# Nanobody swaps against a Legionella phage-related protein

The target is a phage-related protein from Legionella: MYLRKILTAVFYRKPNGIEPVRAWLKLLSKSDKKIIGEDIREVEYHWPIGMPKVKYLDKKLWEVRSDVTENKTARIFFTTDKNNMILLHGLFKKSRKTPPKDLEIAHERKDNALKSGGG

The starting nanobody, numbered sequentially rather than by an antibody scheme: QVQLVESGGGLVQAGGSLRLSCAASGRTSSLLVMGWFRQAPGKEREFVAAILWEAGDTYYADSVKGRFTISRDNAKNTVYLQMNSLKPEDTAVYYCAAPLKKSDGIYSRSDAYWGQGTQVTVSS

In silico complex, binder last:
């Protein structure tokens, strides 16, 4: 049996052309980027039933978590549209709860991304 | 806890159709996704199809696209798999699955609810 991606990760792009998750990833160490990339790939191949490290937040908003170096946890918000995994917002947090500001940013970007797809 | 009960399996000739059902009962309020896997003798269990409850988005393995259709009835907590144009290579035990949501809201692949399976046999 040949495994194929169920989703393809893509970066959310702001109207000004900036892709916030891509920019955020560029600030990270090579080791942290590799761990995060591997976890995103696990979601791509195992969506939606077999994917570990994922939390449903609300209204098509999901979070993938990566335990990276230096005892940090990366949290990357995403939504799905057809076969796309749209990466919306990334942060490091130790809190179990998602901070309200970051949740608001993620929902706003989600709504913008899905508006063009649902249209 | 959640119980999943499959039905609709059986013997069918190649080119024929079957419709599988999976009814969920128990603590169903946390179900976000349901789907189907299958396992042929001597092979590993493989993904077949899944549906998101709220959004209705569907996902299919390449080997079944265009032939199988997954759907849901949220009021009955039931998913269906309509299998058309069946081939001998579709012969397998078909399992309904729903991922377990832990107390912290994180999905766990190893802690999913599984049905007991229903045999589908496609003869030439």
């Amino acid at each position: 049996m040949y495994l194929r991606k169920i989703l393809t990760a893509v970066f959310y792009r702001k109207p000004n052309g900036i892709e916030p998750v891509r920019a955020w990833l560029k600030l990270l160490s090579k080791s942290d980027k590799k761990i995060i990339g591997e976890d995103i790939r696990e979601v791509e191949y195992h969506w939606p039933i077999g994917m570990p490290k994922v939390k449903y937040l609300d209204k098509k908003l999901w979070e993938v978590r990566s335990d990276v170096t230096e005892n940090k946890t990366a949290r990357i918000f995403f939504t799905t549209d057809k076969n796309n995994m749209i990466l919306l917002h990334g942060l490091f947090k130790k809190s179990r709860k998602t901070p309200p500001k970051d949740l608001e940013i993620a929902h706003e970007r989600k709504d913008n991304a899905l508006k063009s797809g649902g249209g | 806890q959640v119980q999943l009960v499959e039905s609709g399996g059986g013997l069918v000739q190649a080119g024929g159709s079957l419709r599988l059902s999976c009814a969920a009962s128990g603590r169903t309020s946390s179900l976000l996704v349901m789907g189907w896997f299958r396992q042929a003798p001597g092979k590993e269990r493989e993904f077949v199809a899944a549906i998101l409850w709220e959004a209705g988005d569907t996902y299919y393995a390449d080997s079944v696209k265009g032939r199988f259709t997954i759907s849901r009835d949220n009021a009955k907590n039931t998913v269906y798999l309509q299998m058309n144009s069946l081939k001998p290579e579709d012969t397998a035990v078909y399992y309904c699955a729903a991922p377990l949501k832990k107390s912290d809201g994180i999905y766990s692949r190893s802690d999913a609810y599984w049905g007991q399976g229903t045999q589908v046999t496609v003869s030439s």

All structures and binding outcomes here are predicted, not measured.

## The CDR3 loop

Q: Round 1 tries D104T+I106L in the binder's CDR3. D104 grazes the target's K55 and R96, while I106 rests against K53, V54, K55 and R65. What happens?

A: The variant comes out far behind the start in the prediction. It has no reliable pose, and this round cannot separate the swaps.

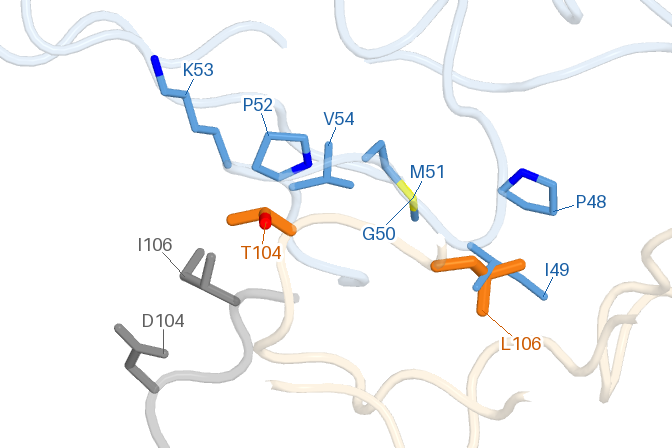
I106L+D104T overlaid on the earlier pose near target P48 to V54, with old side chains gray, new ones orange and target residues blue. Throughout, dashed lines are the polar contacts of just the one model drawn; some don't hold up in repeat predictions, and the text doesn't count them.

Q: Round 2 tries D104I alone, replacing the same lightly touching aspartate. How does it fare?

A: It too falls far behind in the prediction, without a trustworthy pose. The acid may complement nearby positive charges or shape the loop, and its loss could also explain round 1.

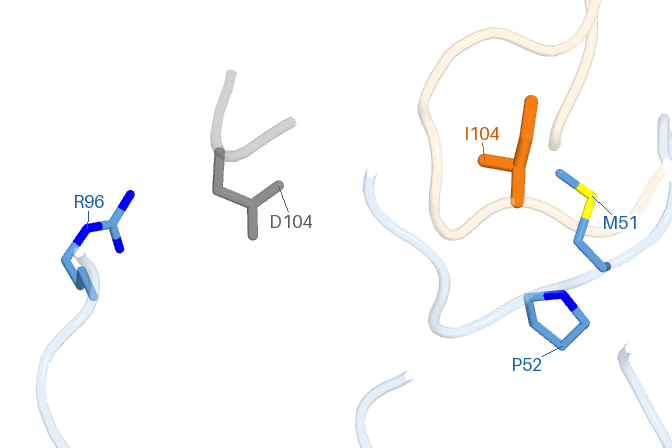
D104I overlaid on the earlier pose near target M51, P52 and R96.

## CDR2 and neighbouring loops

Q: Round 3 makes A55Y in CDR2, where alanine touches the target's K60. What does a ring do here?

A: It comes out ahead in the prediction and becomes the incumbent, the design that further swaps build on. Tyrosine reaches both K59 and K60 of the target, plausibly lying along their hydrocarbon stems.

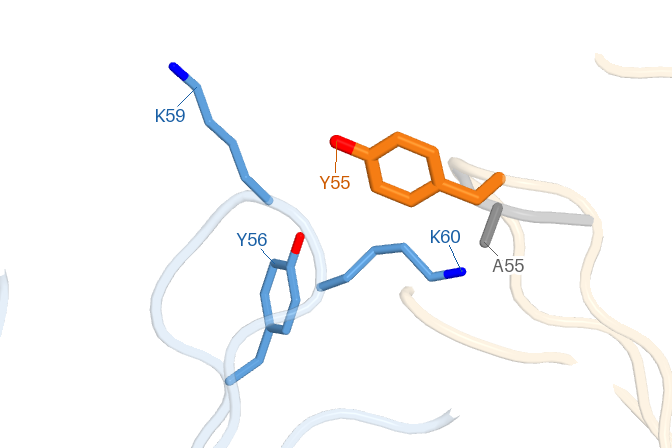
A55Y with target Y56, K59 and K60.

Q: Round 4 combines L52Q+Y55Q+Y107L. L52 touches the target's P48, Y55 its K59 and K60, and CDR3's Y107 makes backbone hydrogen bonds to its K53 and V54. What follows?

A: The prediction puts this far behind, with no dependable pose. Losing both rings and a hydrophobic leucine may strip too much packing, but no swap is isolated.

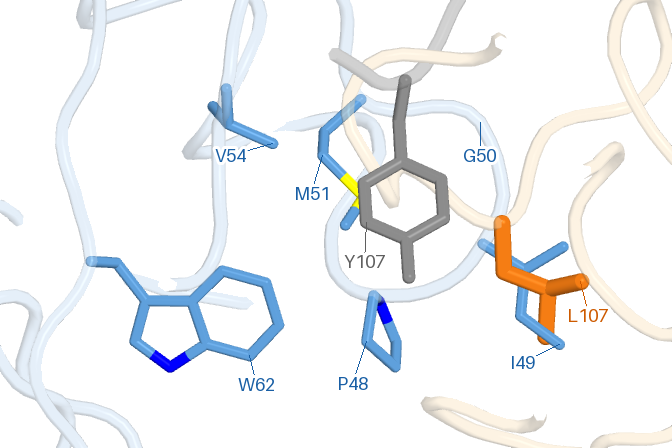
Y107L overlaid on the earlier pose near target M51, V54 and W62.

Q: Round 5 tries Y59V+P99F. CDR2's Y59 covers the target's I6, L7, W47 and P48 and hydrogen-bonds to T80; CDR3's P99 touches I49. How does the pair compare?

A: It is about level in the prediction, so the incumbent stays. Valine touches only the target's N83, while phenylalanine spreads over P48, I49 and M51. A gain may be offsetting a loss.

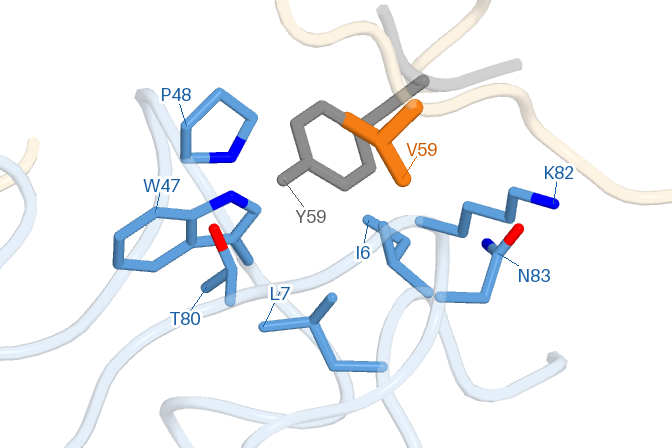
Y59V with target I6, L7, W47, P48, T80 and N83.

Q: Round 6 makes A50F+E54V in CDR2. A50 sits against the target's P48, and E54 hydrogen-bonds to its Y56. What is the result?

A: The pair lands far behind in the prediction, and its pose is uncertain. Phenylalanine may crowd P48, and valine cannot make the side-chain hydrogen bond; either could be responsible.

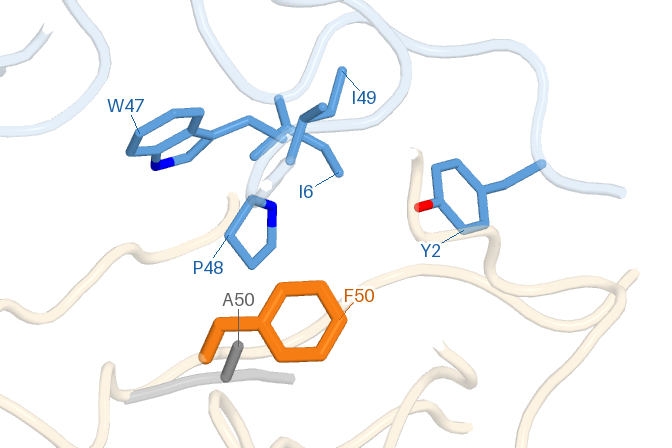
A50F with target I6, W47, P48 and I49.

Q: Round 7 tries L52V+A97P+R109P. L52 touches the target's P48. In CDR3, A97 touches I49, and R109 forms a salt bridge with E42 and lies against H46 and G50. Ahead or behind?

A: Behind, in the prediction. V52 only brushes the target's W62, P97 has no steady contact, and P109 just grazes G50. The prolines may also distort CDR3.

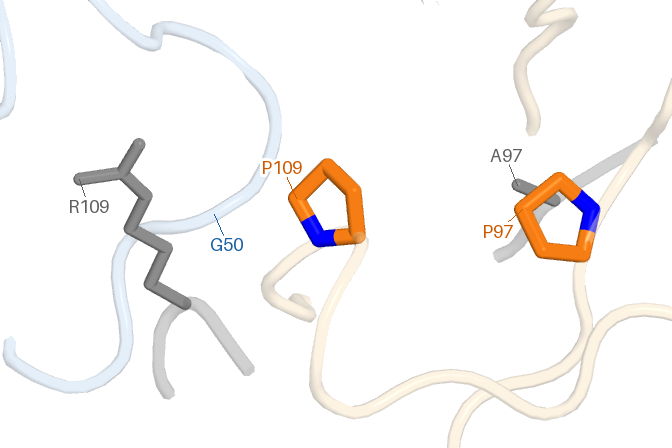
R109P+A97P near target G50, with the old binder overlaid on the new pose.

## CDR1 and CDR3

Q: Round 8 makes L32Y in CDR1, where leucine rests on the target's Y56. What changes?

A: The design drops far behind in the prediction. Tyrosine contacts the target's W62 instead, and binder L52 loses P48. Its hydroxyl may fit poorly here.

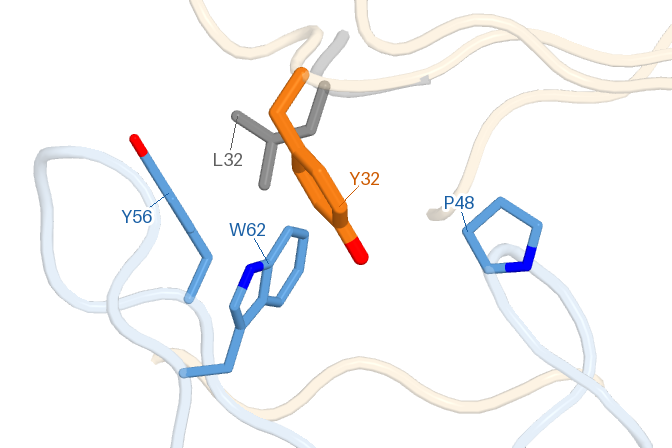
L32Y with target P48, Y56 and W62.

Q: Round 9 combines L32F+P99I+I106V. These positions touch the target's Y56, its I49, and its K53 and R65, respectively. Where does this land?

A: It comes out ahead in the prediction and is the new incumbent. F32 spans the target's Y56 and W62, I99 keeps I49, and V106 meets K53 and K55. Binder G105 gains a backbone hydrogen bond to Y56. A ring without a hydroxyl may suit position 32, though the credit belongs to the whole set.

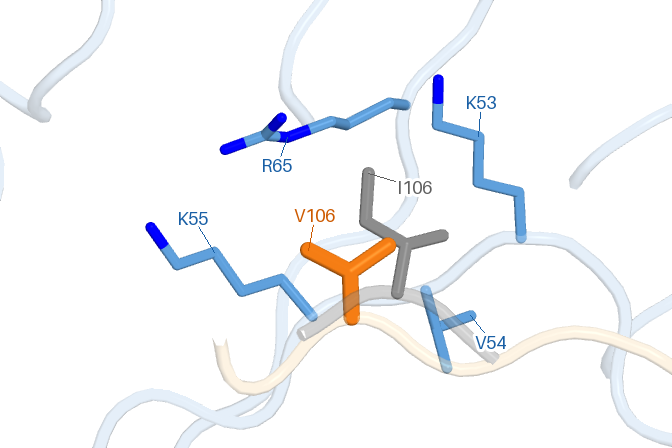
I106V with target K53, V54, K55 and R65.

Q: Round 10 tries Y55A+K102T+R109V. Y55 lies on the target's K59 and K60, and CDR3's K102 has no steady contact. R109 bonds to E42, H46 and the M51 backbone, and touches G50. What happens?

A: The prediction leaves it far behind, with no convincing pose. Undoing round 3 probably costs something, but the start bound with A55 in the model, so the other swaps likely contribute.

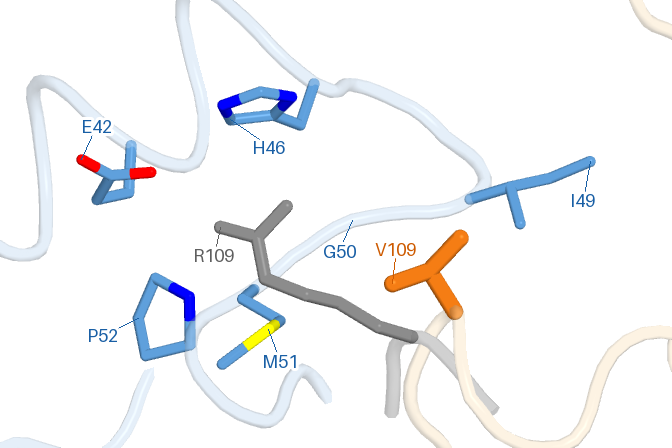
R109V with target E42, H46, G50 and M51.

Q: Round 11 makes Y107D. The tyrosine lies on the target's M51 and bonds backbone to backbone with V54. How does an acid compare?

A: It comes out behind in the prediction. Aspartate only skims the target's M51, P52 and K53, and the V54 bond disappears. The ring may help seat this backbone against the target.

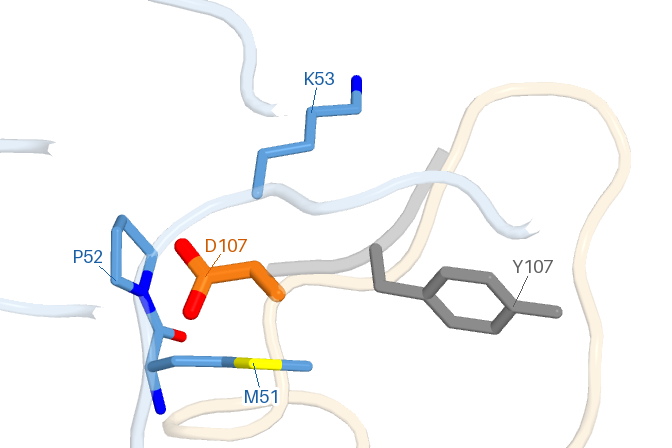
Y107D near target M51, P52 and K53, with the old binder overlaid on the new pose.

Q: Round 12 tries G35W in CDR1, where glycine is just within reach of the target's I49. What does the added bulk do?

A: In the prediction, the variant falls behind. Tryptophan contacts the target's P48 and I49, but binder V33 loses I49, and F47 and Y59 lose P48. It seems to displace existing packing.

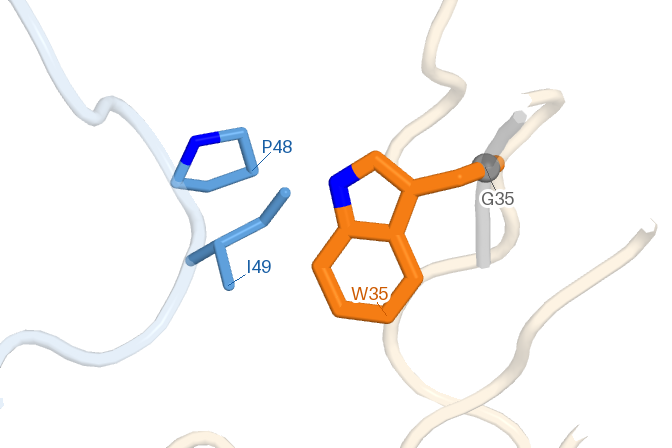
G35W with target P48 and I49.

Q: Round 13 makes S29F+L31I in CDR1. Neither old residue steadily touches the target. What is the effect?

A: The pair comes out ahead in the prediction and becomes the incumbent. Neither new residue makes steady contact, and small shifts elsewhere go both ways, so contacts do not explain the gain. A change in loop shape is possible.

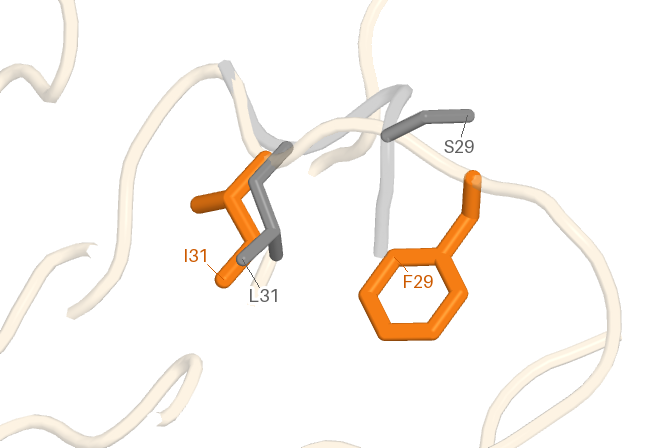
S29F+L31I, with no target residue close enough to draw.

## Facing the target's W47 to Y56

Q: Round 14 tries Y59D. The tyrosine covers the target's I6, L7, W47 and P48, with hydrogen bonds to W47 and T80. How does it fare?

A: It finishes far behind in the prediction. Aspartate keeps only its hold on the target's W47. A charge probably suits this hydrophobic patch poorly, whereas valine was tolerated alongside P99F.

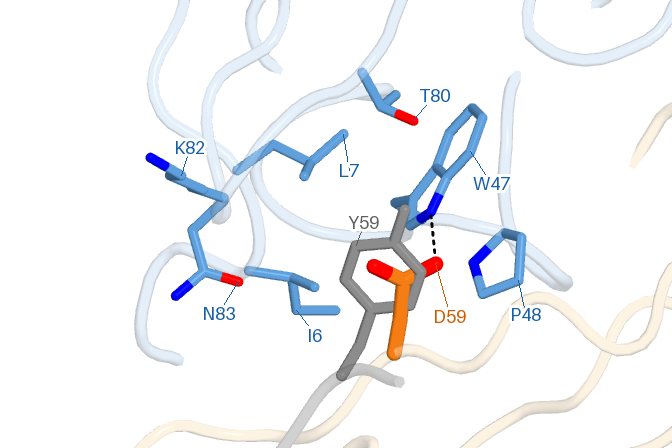
Y59D with target I6, L7, W47, P48 and T80.

Q: Round 15 combines A97K+R109L. A97 touches the target's I49, while R109 pairs with E42 and hydrogen-bonds to the G50 and M51 backbone. What follows?

A: The prediction places it far behind. K97 touches the target's I49 and bonds to its backbone, but L109 retains only packing on G50. Burying lysine's charge or losing those backbone bonds could be costly.

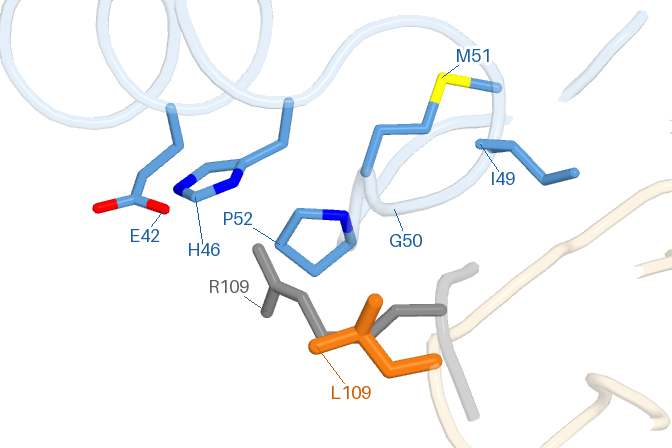
R109L with target E42, H46, G50 and M51.

Q: Round 16 tries G105Y+Y107I. G105 bonds backbone to backbone with the target's Y56; Y107 does so with V54 and also rests on Y56. What is the outcome?

A: This variant trails far behind in the prediction, without a credible pose. The backbone pairing may need glycine's flexibility, tyrosine's ring or both.

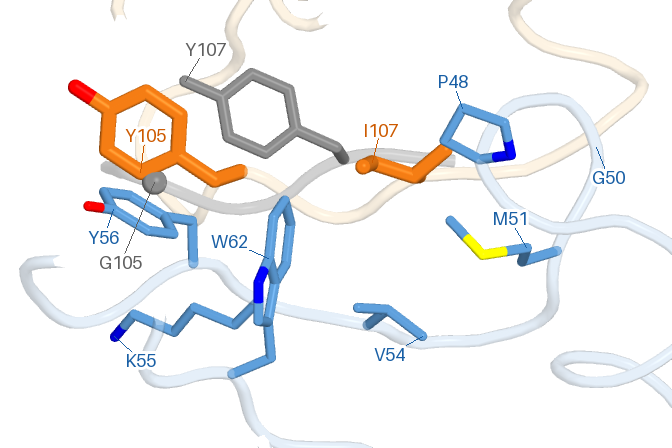
Y107I+G105Y with target M51, V54, K55, Y56 and W62.

Q: Round 17 makes R109G, removing the side chain that pairs with the target's E42 and contacts G50. R109's backbone also bonds to M51. What happens?

A: The prediction shows about a tie, and the incumbent stays. Glycine keeps only the backbone bond to the target's M51, suggesting the salt bridge is dispensable. Earlier losses involving position 109 may reflect accompanying swaps or a disturbed backbone.

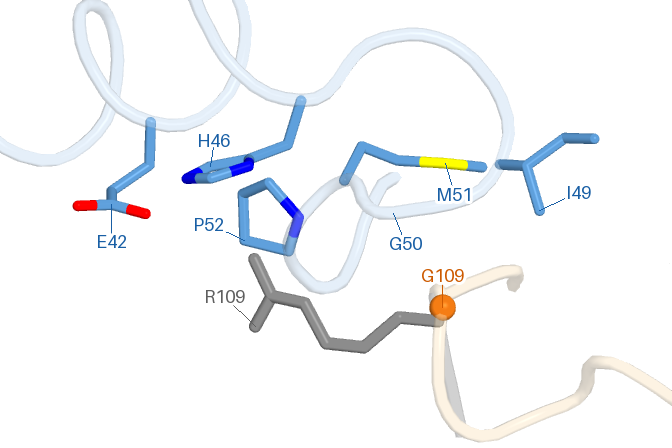
R109G with target E42, H46, G50 and M51.

## What the target wants

The best design comes from round 13 and carries S29F+L31I+L32F+A55Y+P99I+I106V. It is far ahead of the start in the prediction, with a confidently modelled interface.

Its sequence: QVQLVESGGGLVQAGGSLRLSCAASGRTFSIFVMGWFRQAPGKEREFVAAILWEYGDTYYADSVKGRFTISRDNAKNTVYLQMNSLKPEDTAVYYCAAILKKSDGVYSRSDAYWGQGTQVTVSS

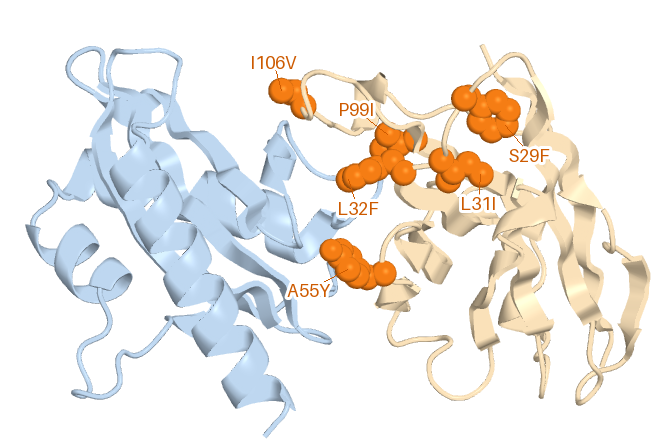
The final complex, with the target pale blue, the binder pale orange and changed side chains as orange spheres.

The predictions favor a snug, largely hydrophobic surface around the target's P48 and I49, formed by binder V33, F37, F47, A50, A97 and I99, with room left by G35. They favor rings at the edges: binder Y59 over the target's I6, L7 and W47, Y55 along its K59 and K60, and F32 across its Y56 and W62. Binder D57 adds a salt bridge to K60.

In CDR3, the predictions favor keeping D104 and the backbone bonds from binder G105, Y107 and position 109 to the target's Y56, V54 and M51. Arginine's side chain at 109 appears optional. The swaps to avoid are an acid at binder position 59 or 107, tyrosine at 32, tryptophan at 35 and isoleucine at 104. Bulk at 50 or 105 and charge at 97 are also suspect, though each was tried only with another swap.